# Reading a Binder Surface on a SET Domain Protein

The surface to be covered belongs to a SET domain-containing protein from Teratosphaeriaceae, a family of fungi. It is mixed ground: helices offering oily patches among charged side chains, and strands and loops with exposed backbone. The binder is a 65-residue minibinder of three helices. Every structure and binding effect below is computed, not measured, and may be wrong.

Target sequence: MYQIRHTAAKGLGVFATRNIPRGSRILSEKPVFLVKSEKDVYNAFRSLHEQDRNELMQLSVSSQRRSNLLGWAEGLWHASRQALSGGLVVARGDSQTKTRLPDLYSITEYPAVLNVFRNNNFDIGNGTQAIFKDICRLNHACIPNAQGNFNSNLDRFTIHALRPISEDEEITLSYLAEHGASRDARQHRLKSNYGFPCDCPACDSTTERGKLDEEARQKMQSRLHSYAQSVSEHDCPDQAAELEIMNQMIEMREEQGLAGRELATMCFSAAELAAKIGRRDVALKLANKGLRLDEDAVGTDNPIFEESQARVRAMAIV

Starting binder, the first parent sequence: MTVKELMKEIEKLVKELSKRAITFKARYKIFKQQLTNARFMSEEDKIELLKEFLEYMSSFAKKKK

The predicted pose of the binder on its target:
């Protein structure tokens, strides 16, 4: 269904080998390793088979996230502690020689592994971070055609198509935690955290569509901010006006190609508000839209989908 | 402050704000989803994002008096 290929930017990417229907599970992977703290990353890495270690070291690393002197010092400290602890680790090295000196390989490898981890890890919930083989090769788009979610019923990270994906089209995720940020803010974050400028259609200010879509996003963000501020300052909520703003945001984001769990959450929140003000037909329509969006993003075997079904049922019984 | 402590503060604030507008609750739910499953989410990055979110949401808190 997918293939790893070289991109025009000289990095690797993941591409569809056939047309992929909306909601299809494209990838499903168990973690290569899991950690709850960065201090455990190196030991987890060293526990891997050599082939897996070599594959992970080929992942992209941003210069902005590269280990500095502090990371280098941590590597030196780690190697020194191993030497002082009786040399068991050093004695089982290639030389088979006991030594109390720091292993120079550990000194340089430790910060390099941290750099790979910092640039490629995924948060899978409950403070747990993971690395994956093929999923780590997925590139960024600000409005992606796919979405990843951890499935706790499977203990796997799953990638689902958010829309139909054509044969030979690149499969993309969003790397950003802030979908609603301006183009300039997104570019700054991508450059700072990942070392590349984004050239996806949502960031393309050379097209009229790219300019108009960015302007519409900023206008709607300003409307939402102004409403929220007015309610806080004057303590005069207007729930009908709030629902209208939420509906317009949902419509705009759909027209621009947003889907997945973010849009589902907007739909369910608008449904809750519509139900609260007596608009039951609107509430059910929005809740059913949210349910379909969650199904597309996570599949019917994820606990998230069961939760969303329960929300729709609860809304329907009134 | 730790991630856990920041999350507790944010949840407390969102509970109060969402009494006035569901928009605050929706924004928080989306923010949590974006933190979960996000690529390149180091502990330092998460703390930075949590602090930014807390500061932003705090700007909507009503002053006592």
């Amino acid at each position: 269904m997918y293939q790893i290929r070289h991109t025009a930017a000289k990095g690797l990417g993941v591409f569809a080998t056939r047309n992929i229907p909306r909601g299809s599970r494209i990838l499903s992977e168990k973690p290569v390793f899991l950690v709850k703290s960065e201090k455990d990353v190196y030991n987890a890495f060293r526990s891997l088979h050599e082939q897996d270690r070599n594959e992970l070291m080929q992942l992209s690393v941003s210069s902005q996230r590269r280990s500095n002197l502090l990371g280098w010092a941590e590597g030196l400290w780690h190697a020194s502690r191993q030497a002082l602890s009786g040399g068991l680790v050093v004695a089982r090295g290639d030389s088979q020689t006991k030594t109390r000196l720091p292993d120079l390989y550990s000194i340089t490898e430790y910060p390099a592994v941290l750099n790979v981890f910092r640039n490629n890890n995924f948060d899978i919930g409950n403070g747990t971070q993971a690395i994956f083989k093929d999923i780590c090769r997925l590139n960024h788009a600000c409005i992606p055609n796919a979405q990843g979610n951890f499935n706790s019923n499977l203990d796997r990270f799953t990638i689902h198509a958010l829309r139909p994906i054509s044969e030979d089209e690149e499969i993309t995720l969003s790397y950003l935690a802030e979908h609603g940020a301006s183009r300039d803010a997104r570019q700054h974050r991508l450059k700072s955290n990942y070392g590349f400028p984004c050239d996806c259609p949502a960031c393309d200010s050379t097209t009229e569509r790219g300019k108009l879509d960015e302007e519409a996003r900023q206008k709607m963000q300003s409307r939402l901010h102004s409403y929220a501020q007015s309610v806080s300052e004057h303590d005069c909520p207007d729930q009908a006006a709030e629902l209208e703003i939420m509906n317009q945001m949902i419509e705009m984001r759909e027209e621009q190609g947003l889907a997945g769990r973010e849009l589902a959450t907007m739909c369910f929140s608008a449904a809750e508000l519509a139900a609260k003000i007596g608009r039951r037909d609107v509430a059910l329509k929005l809740a059913n839209k949210g349910l379909r969006l969650d199904e597309d993003a996570v599949g019917t075997d994820n606990p998230i989908f069961e939760e969303s079904q329960a929300r729709v049922r609860a809304m329907a019984i009134v | 402050m730790t991630v856990k402590e920041l999350m507790k503060e944010i949840e407390k604030l969102v509970k109060e704000l969402s009494k006035r507008a569901i928009t605050f609750k929706a924004r928080y739910k989306i923010f949590k989803q974006q933190l979960t499953n996000a690529r390149f989410m180091s502990e330092e990055d998460k703390i930075e994002l949590l602090k930014e979110f807390l500061e932003y949401m705090s700007s909507f808190a009503k002053k006592k008096k």

Binder helix 2 lies along the target's Ala177, Glu242, Thr265 and Glu272. The loop after it, residues 37 to 41, runs beside the target's Asn121 and Asp123. Helix 3 reaches the target's Arg189 and His225. Each mutant below changes the parent sequence of that moment.

## 1. Q34L, N37I and E52D

In the parent sequence, Gln34 rests against the target's Ala177 and Glu178, Asn37 hydrogen-bonds to its Asn149, and Glu52 forms a salt bridge with its Arg189. True or false: the three edits together make a weaker binder?

True, and by a large margin, according to the prediction. The parent sequence stays. The model finds no dependable placement for this mutant, so there are no new contacts to explain the drop or to say which edit matters.

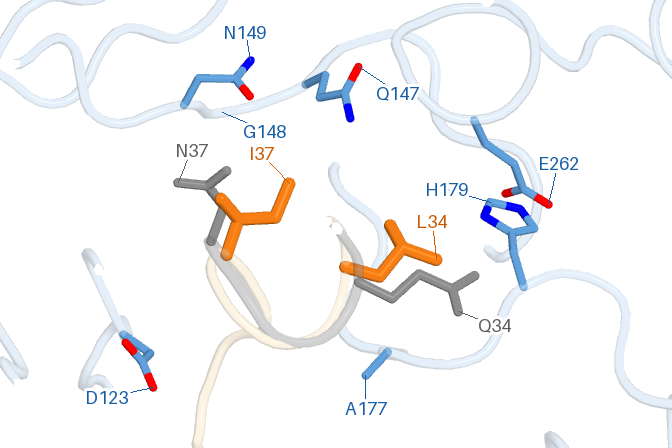
Close-up of Q34L and N37I, with the old side chains gray, the new ones orange and target residues including Asp123, Asn149 and Ala177 blue. Throughout, dashed lines are the polar contacts of just the one model drawn; the text goes by what most predictions agree on, which may be fewer bonds.

## 2. F24Y, A38V, F40K and M41R

Phe24 touches the target's Ala228, and Ala38 only grazes its Asn121, Phe122 and Asp123. Phe40 lies against Asn119, Asn120, Tyr175 and Tyr194, its backbone paired with that of Asn121. Met41 sits on Asp123. Suppose all four edits were present. Would this be a poorer binder?

No, the predicted binding is about as good as before, and the parent sequence stays. Lys40 keeps the backbone pairing but gives up Phe40's aromatic neighbors, while Arg41 reaches the target's Asn193 backbone. Three salt bridges elsewhere disappear, so gains and losses may roughly cancel.

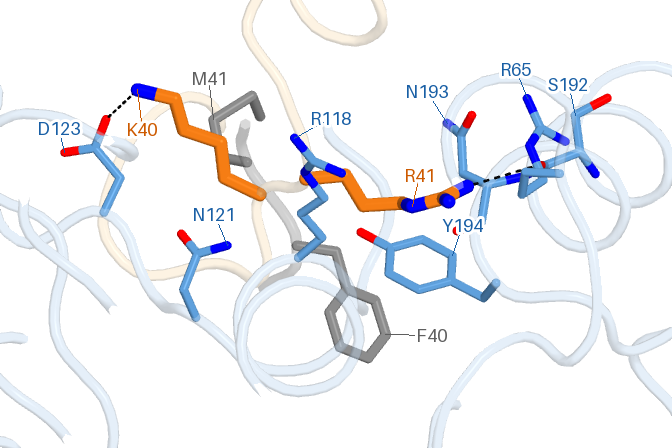
Close-up of F40K and M41R beside the target's Asn121, Asp123, Asn193 and Tyr194.

## 3. Q34I and F40H

Gln34 and Phe40 still have the contacts described above. Good or bad for binding: a branched, oily side chain at 34 with a smaller, more polar ring at 40?

Bad, and severely so, in the prediction; neither edit is kept. Ile34 holds Ala177 but loses Glu178. His40 keeps the pairing with Asn121 and loses Phe40's other neighbors. Since F40K also lost those neighbors at little cost, the oily residue at 34 is perhaps the likelier culprit, though nothing here isolates it.

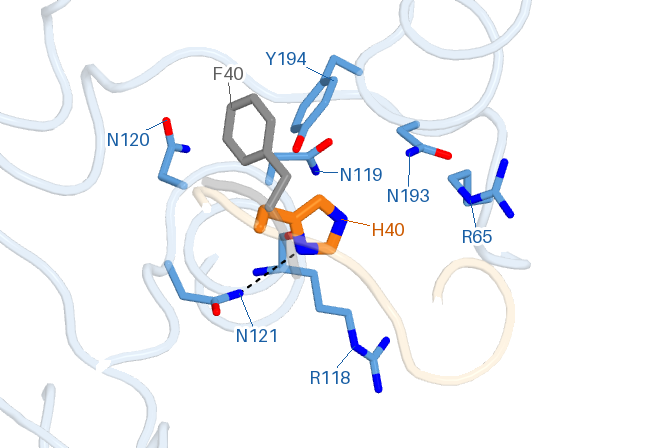
Close-up of F40H near the target's Asn119, Asn120, Asn121 and Tyr194.

## 4. E52D and K62L

Glu52 bridges to the target's Arg189; Lys62, further along helix 3, has no steady contact. True or false: this mutant binds more weakly?

False; its predicted binding hardly shifts, and the parent sequence remains. Asp52 still forms the salt bridge, and Leu62 now touches the target's Ser232. Aspartate is shorter but carries the same negative charge, which probably explains why the swap is tolerated.

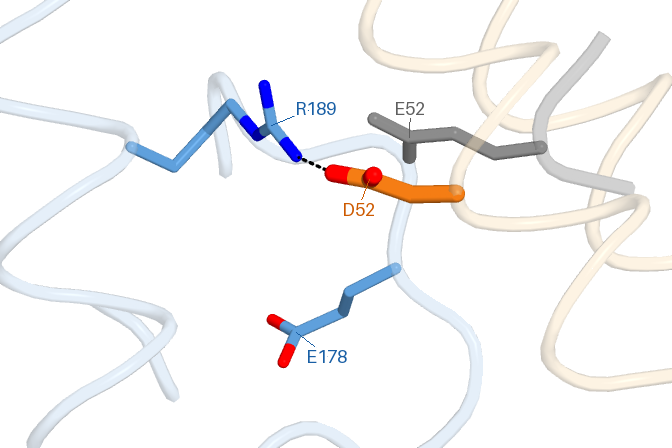
Close-up of E52D with the target's Glu178 and Arg189.

## 5. K29E and Q34N

Lys29, on helix 2, leans on the target's Thr265 with its positive charge close to that of Arg311. Gln34 touches Ala177 and Glu178. Suppose both edits were present. Would the binder become a poorer one?

No, a better one, by prediction, so both edits are carried forward. Glu29 merely skims Thr265, while Asn34 keeps Ala177, which Leu35 now touches too. Removing a positive charge near Arg311 plausibly helps, but the two edits are not separated.

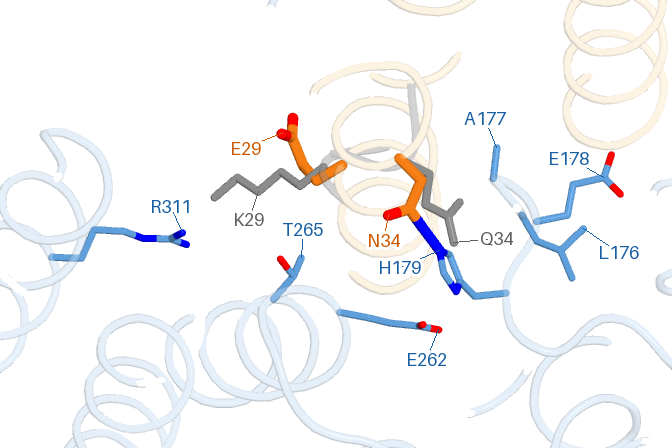
Close-up of K29E and Q34N near the target's Ala177, Glu178, Thr265 and Arg311.

## 6. Q33V and L35M

In the new parent sequence, Gln33 lies along the target's Arg261 and hydrogen-bonds to Thr265, and Leu35 meets Ala177. Good or bad for binding: trading these for valine and methionine?

Neither, the prediction says; the parent sequence holds. Val33 still touches Arg261 and Met35 still touches Ala177. Valine's side chain cannot hydrogen-bond, so the link to Thr265 goes, apparently at little cost in this combination.

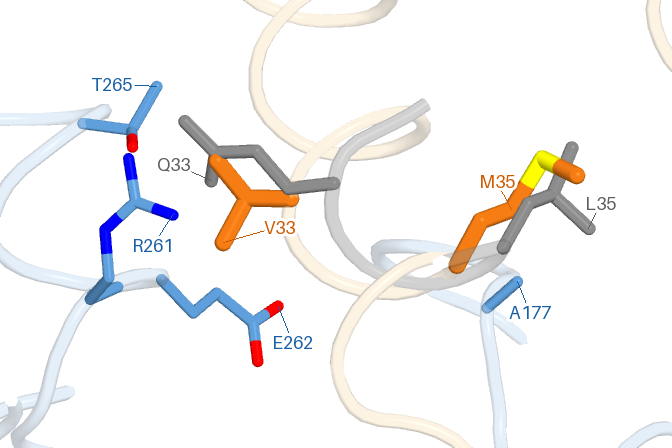
Close-up of Q33V and L35M with the target's Ala177, Arg261 and Thr265.

## 7. R20S, D45E and F60G

Arg20, on helix 1, covers the target's Val231. Asp45 touches Asn193. Phe60, late in helix 3, lies against His225, Ala228 and Gln229. True or false: the mutant is a weaker binder?

True, and much weaker, as predicted; the parent sequence stays. Glu45 keeps Asn193, but Ser20 only skims Val231 and Gly60 touches nothing steadily. Losing a large aromatic side chain probably hurts, though R20S may share the blame.

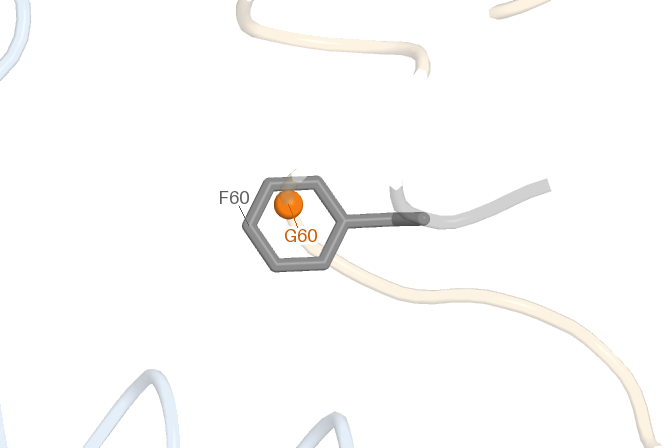
Close-up of F60G, with the old binder laid onto the new pose and no target residue close enough to be drawn.

## 8. K25E and A26G

Lys25 forms a salt bridge with the target's Glu272. Next to it on helix 2, Ala26 lightly meets Thr265 and Ser269. Suppose both edits were present. Would this binder become a poorer one?

Yes, a poorer one, in the model's estimate, and the edits are dropped. Glu25 now places a negative charge near Glu272, while Gly26 keeps only light contact. Repulsion where there was attraction is a likely reason, though A26G comes along with it.

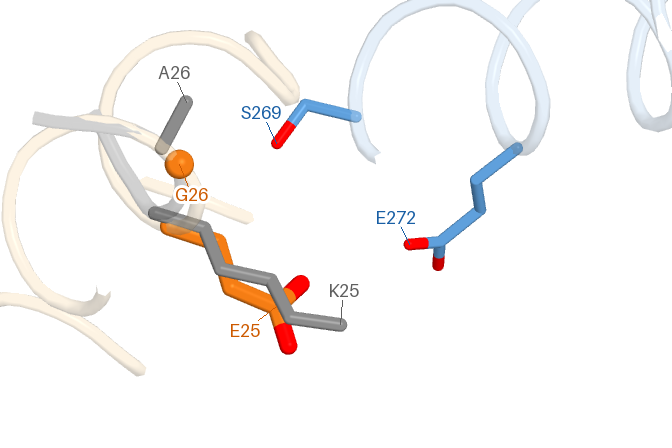
Close-up of K25E and A26G beside the target's Ser269 and Glu272.

## 9. A26V, L35F and Y56P

Ala26 and Leu35 sit as before, near Thr265 and Ala177 of the target. Tyr56, on helix 3, hydrogen-bonds to the target's His225 and lies against it. Good or bad for binding: all three edits at once?

Neither good nor bad, by prediction; the parent sequence is unchanged. Pro56 loses His225 entirely and Phe35 only skims Ala177. Val26 adds light contact with Met246 and Met266, and Arg27 gains a salt bridge with Glu178. These gains may offset the losses.

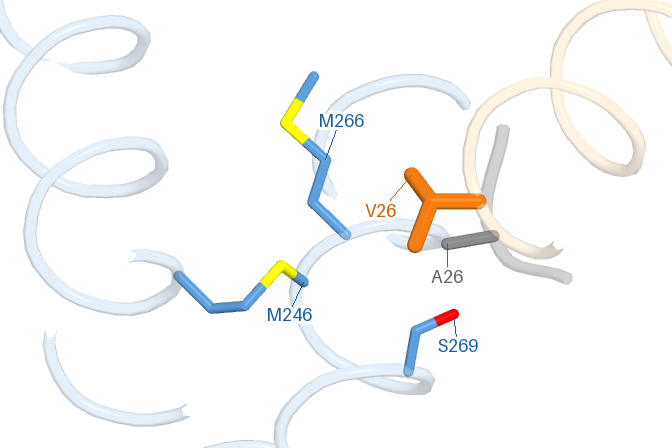
Close-up of A26V near the target's Met246, Met266 and Ser269.

## 10. A26H, I30H, Q33G and N37F

Ile30 nestles among the target's His179, Glu262, Thr265 and Met266. Asn37 pairs its backbone with that of Asp123, while its side chain bonds to the backbone of Phe150. Ala26 and Gln33 are as before. True or false: this mutant binds more weakly?

True, far more weakly, on the computed result, and nothing is carried forward. His26 gains a hydrogen bond to Glu272, but His30 loses Met266, Gly33 touches nothing, and Phe37 moves to Ile124, Phe150 and Ile304, giving up the Asp123 pairing. With four edits, no single cause stands out.

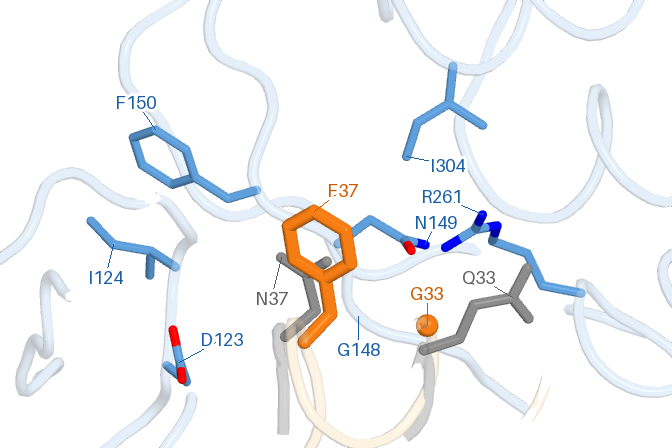
Close-up of Q33G and N37F near the target's Asp123, Phe150, Arg261 and Ile304.

## 11. F31V, N34E and F40N

Phe31 and Asn34 both touch the target's Ala177, and Phe40 keeps its backbone pairing with Asn121. Suppose these edits were present. Would the binder be a poorer one?

No, about as good as before, the model predicts, so the parent sequence stays. Val31 loses its contact, but Glu34 adds a salt bridge with Arg189, as opposite charges allow. Asn40 keeps the pairing and bonds to the backbone of Asn119 and Asn120.

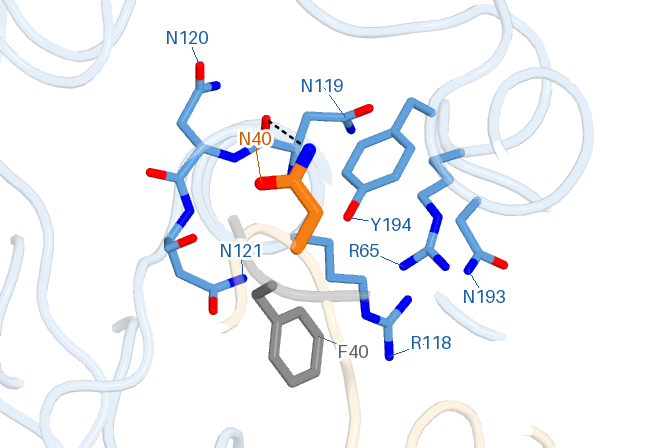
Close-up of F40N with the target's Asn119, Asn120, Asn121 and Tyr194.

## 12. A38K, R39P and K64M

Ala38 pairs its backbone with that of the target's Asp123. Arg39 lies among Phe122, Cys136, Tyr175 and Tyr194, and Lys64 touches nothing steadily. Good or bad for binding: this trio?

Good, by prediction, and all three edits join the parent sequence. Lys38 keeps the pairing, and its side chain bonds to the backbone of Tyr175 and Leu176. Pro39 retains Phe122 and both tyrosines, and Met64 meets Ser232. Lysine's longer reach may contribute, but the edits are not tested apart.

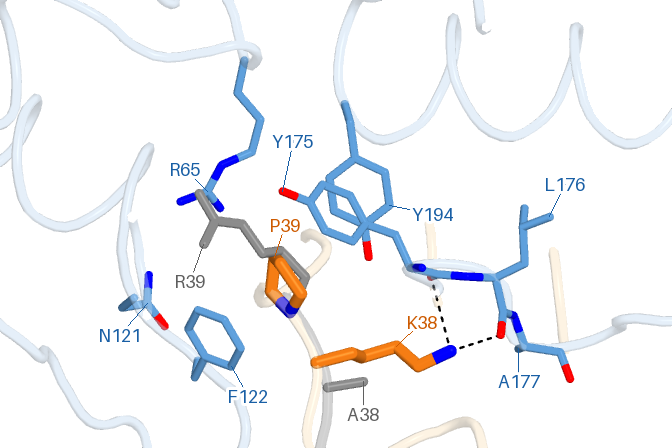
Close-up of A38K and R39P near the target's Phe122, Tyr175, Leu176 and Tyr194.

## 13. N37G and F40G

Asn37 pairs with Asp123 through its backbone, and its side chain meets the target's Asn149, Phe150 and Phe157. Phe40 pairs with Asn121, its side chain near Asp123 and Gln129. True or false: stripping both side chains weakens the binder?

False; predicted binding barely moves, and the parent sequence stays. Both glycines keep their backbone pairings and lose the side-chain contacts. Those side chains therefore seem largely dispensable here.

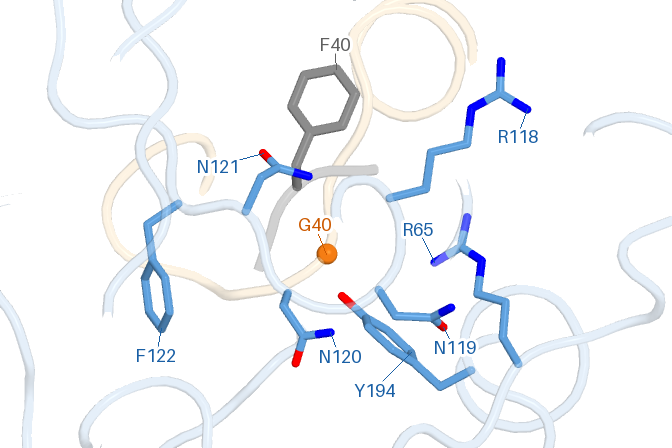
Close-up of F40G near the target's Asn120, Asn121, Phe122 and Tyr194.

## 14. F31L, T36V and N37G

Phe31 touches the target's Ala177, Thr36 touches Gly125, and Asn37 is as just described. Suppose all three edits were present. Would this be a poorer binder?

No, the forecast is roughly equal binding, and the parent sequence is kept. Leu31 still covers Ala177, Val36 adds Asp123 to Gly125, and Gly37 again holds its backbone pairing. Leucine is smaller than phenylalanine but still oily, which likely suits Ala177.

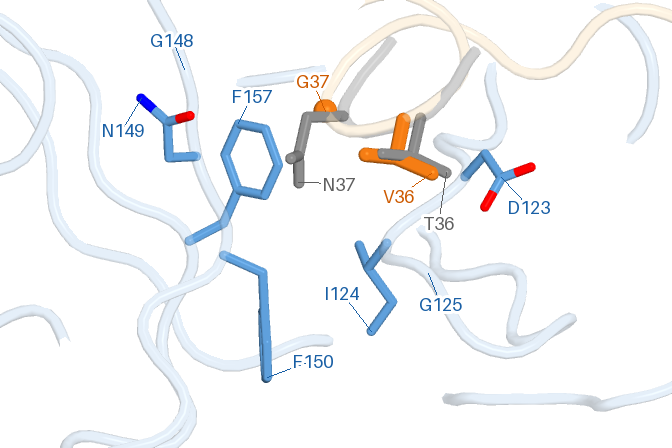
Close-up of T36V and N37G with the target's Asp123, Gly125, Asn149 and Phe157.

## 15. R20Q, I30H and E52S

Arg20 now forms a salt bridge with the target's Asp235, and its side chain bonds to the backbone of Val231 and Ser232. Ile30 touches Glu262, Thr265 and Met266, and Glu52 bridges to Arg189. Good or bad for binding: these edits?

Bad, the prediction says, and the parent sequence stays. Gln20 keeps only Val231, His30 loses Thr265 and Met266, and Ser52 hydrogen-bonds to Glu178 and Arg189. Glutamine has no charge to pair with Asp235, a probable part of the loss.

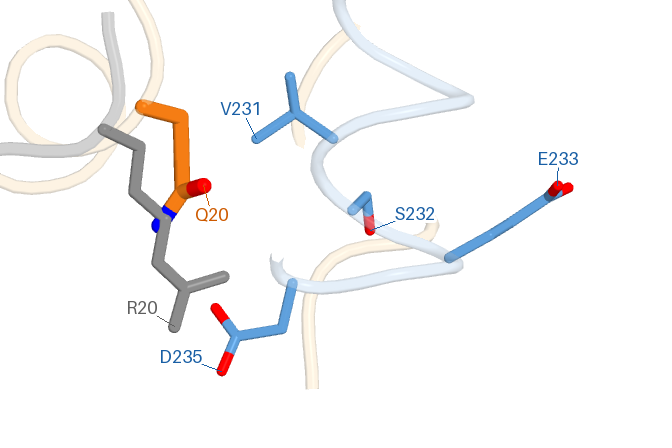
Close-up of R20Q beside the target's Val231, Ser232 and Asp235.

## 16. A21F, N37R and Y56F

Ala21 skims the target's Tyr227, Val231 and Glu242. Asn37 and Tyr56 keep their partners, Asp123 and His225 among them. True or false: the mutant is a weaker binder?

True, and drastically so, in the computed comparison; no edit is kept. Phe21 gains firmer contact with Tyr227, Ala228 and Glu242, but Phe56 loses His225 and Arg37 loses the Asp123 pairing. Arg37 also puts a positive charge near Arg261, which may well contribute.

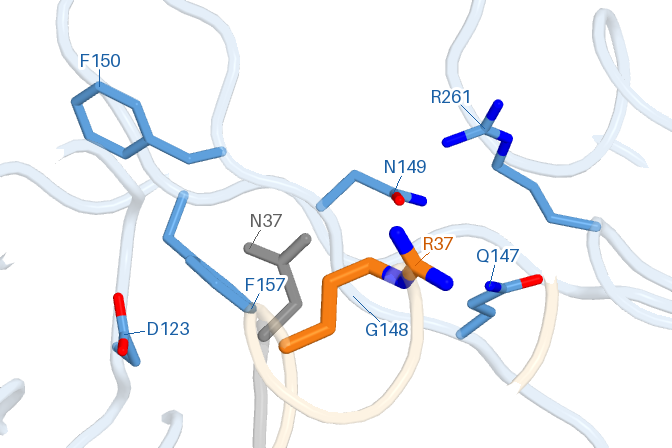
Close-up of N37R near the target's Asp123, Asn149, Phe157 and Arg261.

## 17. A26M, F31L, N37G and F40G

Ala26 just meets the target's Thr265 and Ser269, Phe31 covers Ala177, and Asn37 and Phe40 pair with Asp123 and Asn121. Suppose all four edits were present. Would the binder become a poorer one?

No, a better one, by prediction, and all four edits are carried forward. Met26 reaches Met249, Met266 and Ser269, Leu31 keeps Ala177, and both glycines keep their pairings. The other three edits appeared in mutants that barely changed, so methionine's longer, oily side chain may supply much of the gain.

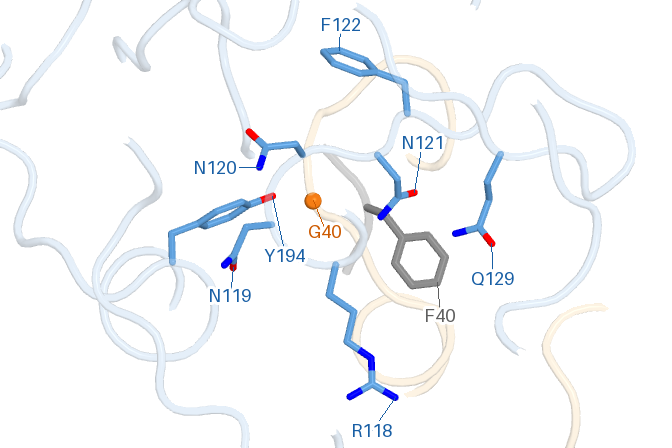
Close-up of F40G near the target's Asn119, Asn121, Phe122 and Tyr194.

## The best design

The parent sequence after this mutant is the best of all, and is predicted to bind far more strongly than the starting binder.

Final binder: MTVKELMKEIEKLVKELSKRAITFKMRYEILKQNLTGKPGMSEEDKIELLKEFLEYMSSFAKKMK

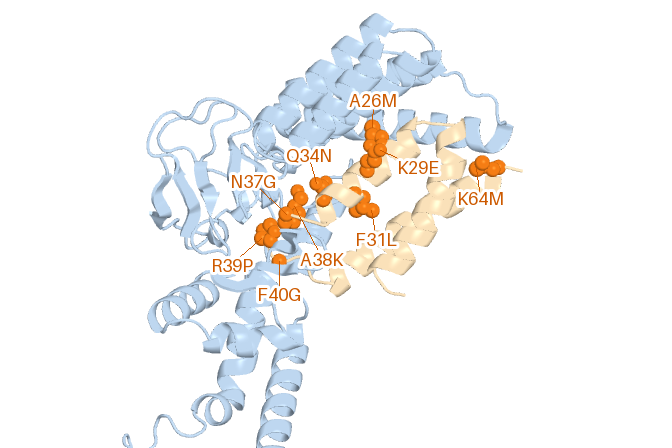
The whole final complex, with the target pale blue, the binder pale orange and the side chains that differ from the start shown as orange spheres.

## What this target wants from a binder

On helix 2, the predictions favor Lys25 opposite the target's Glu272, and a long, oily residue at 26 facing Met249 and Met266. Ile30 looks worth keeping, since histidine there appears only in losing mutants. Position 34 seems to suit polar residues: asparagine and glutamate fare acceptably, while leucine and isoleucine appear only in steep losses. A positive charge at 29, near Arg311, is best avoided.

In the loop, backbone pairing matters more than bulk. Glycine serves at 37 and 40, whereas isoleucine, phenylalanine and arginine at 37 all occur in mutants that fall sharply. Lys38 and Pro39 are favored together, their separate shares unknown.

At the ends of the interface, the predictions favor Arg20 for Asp235 and the nearby backbone, an acid at 52 for Arg189, and an aromatic at 60 against His225 and Ala228. Position 56 stays unsettled: losing Tyr56's contact is tolerated in one mutant and accompanies a collapse in another. Most of these edits traveled in company, so each lesson is a lead to test singly.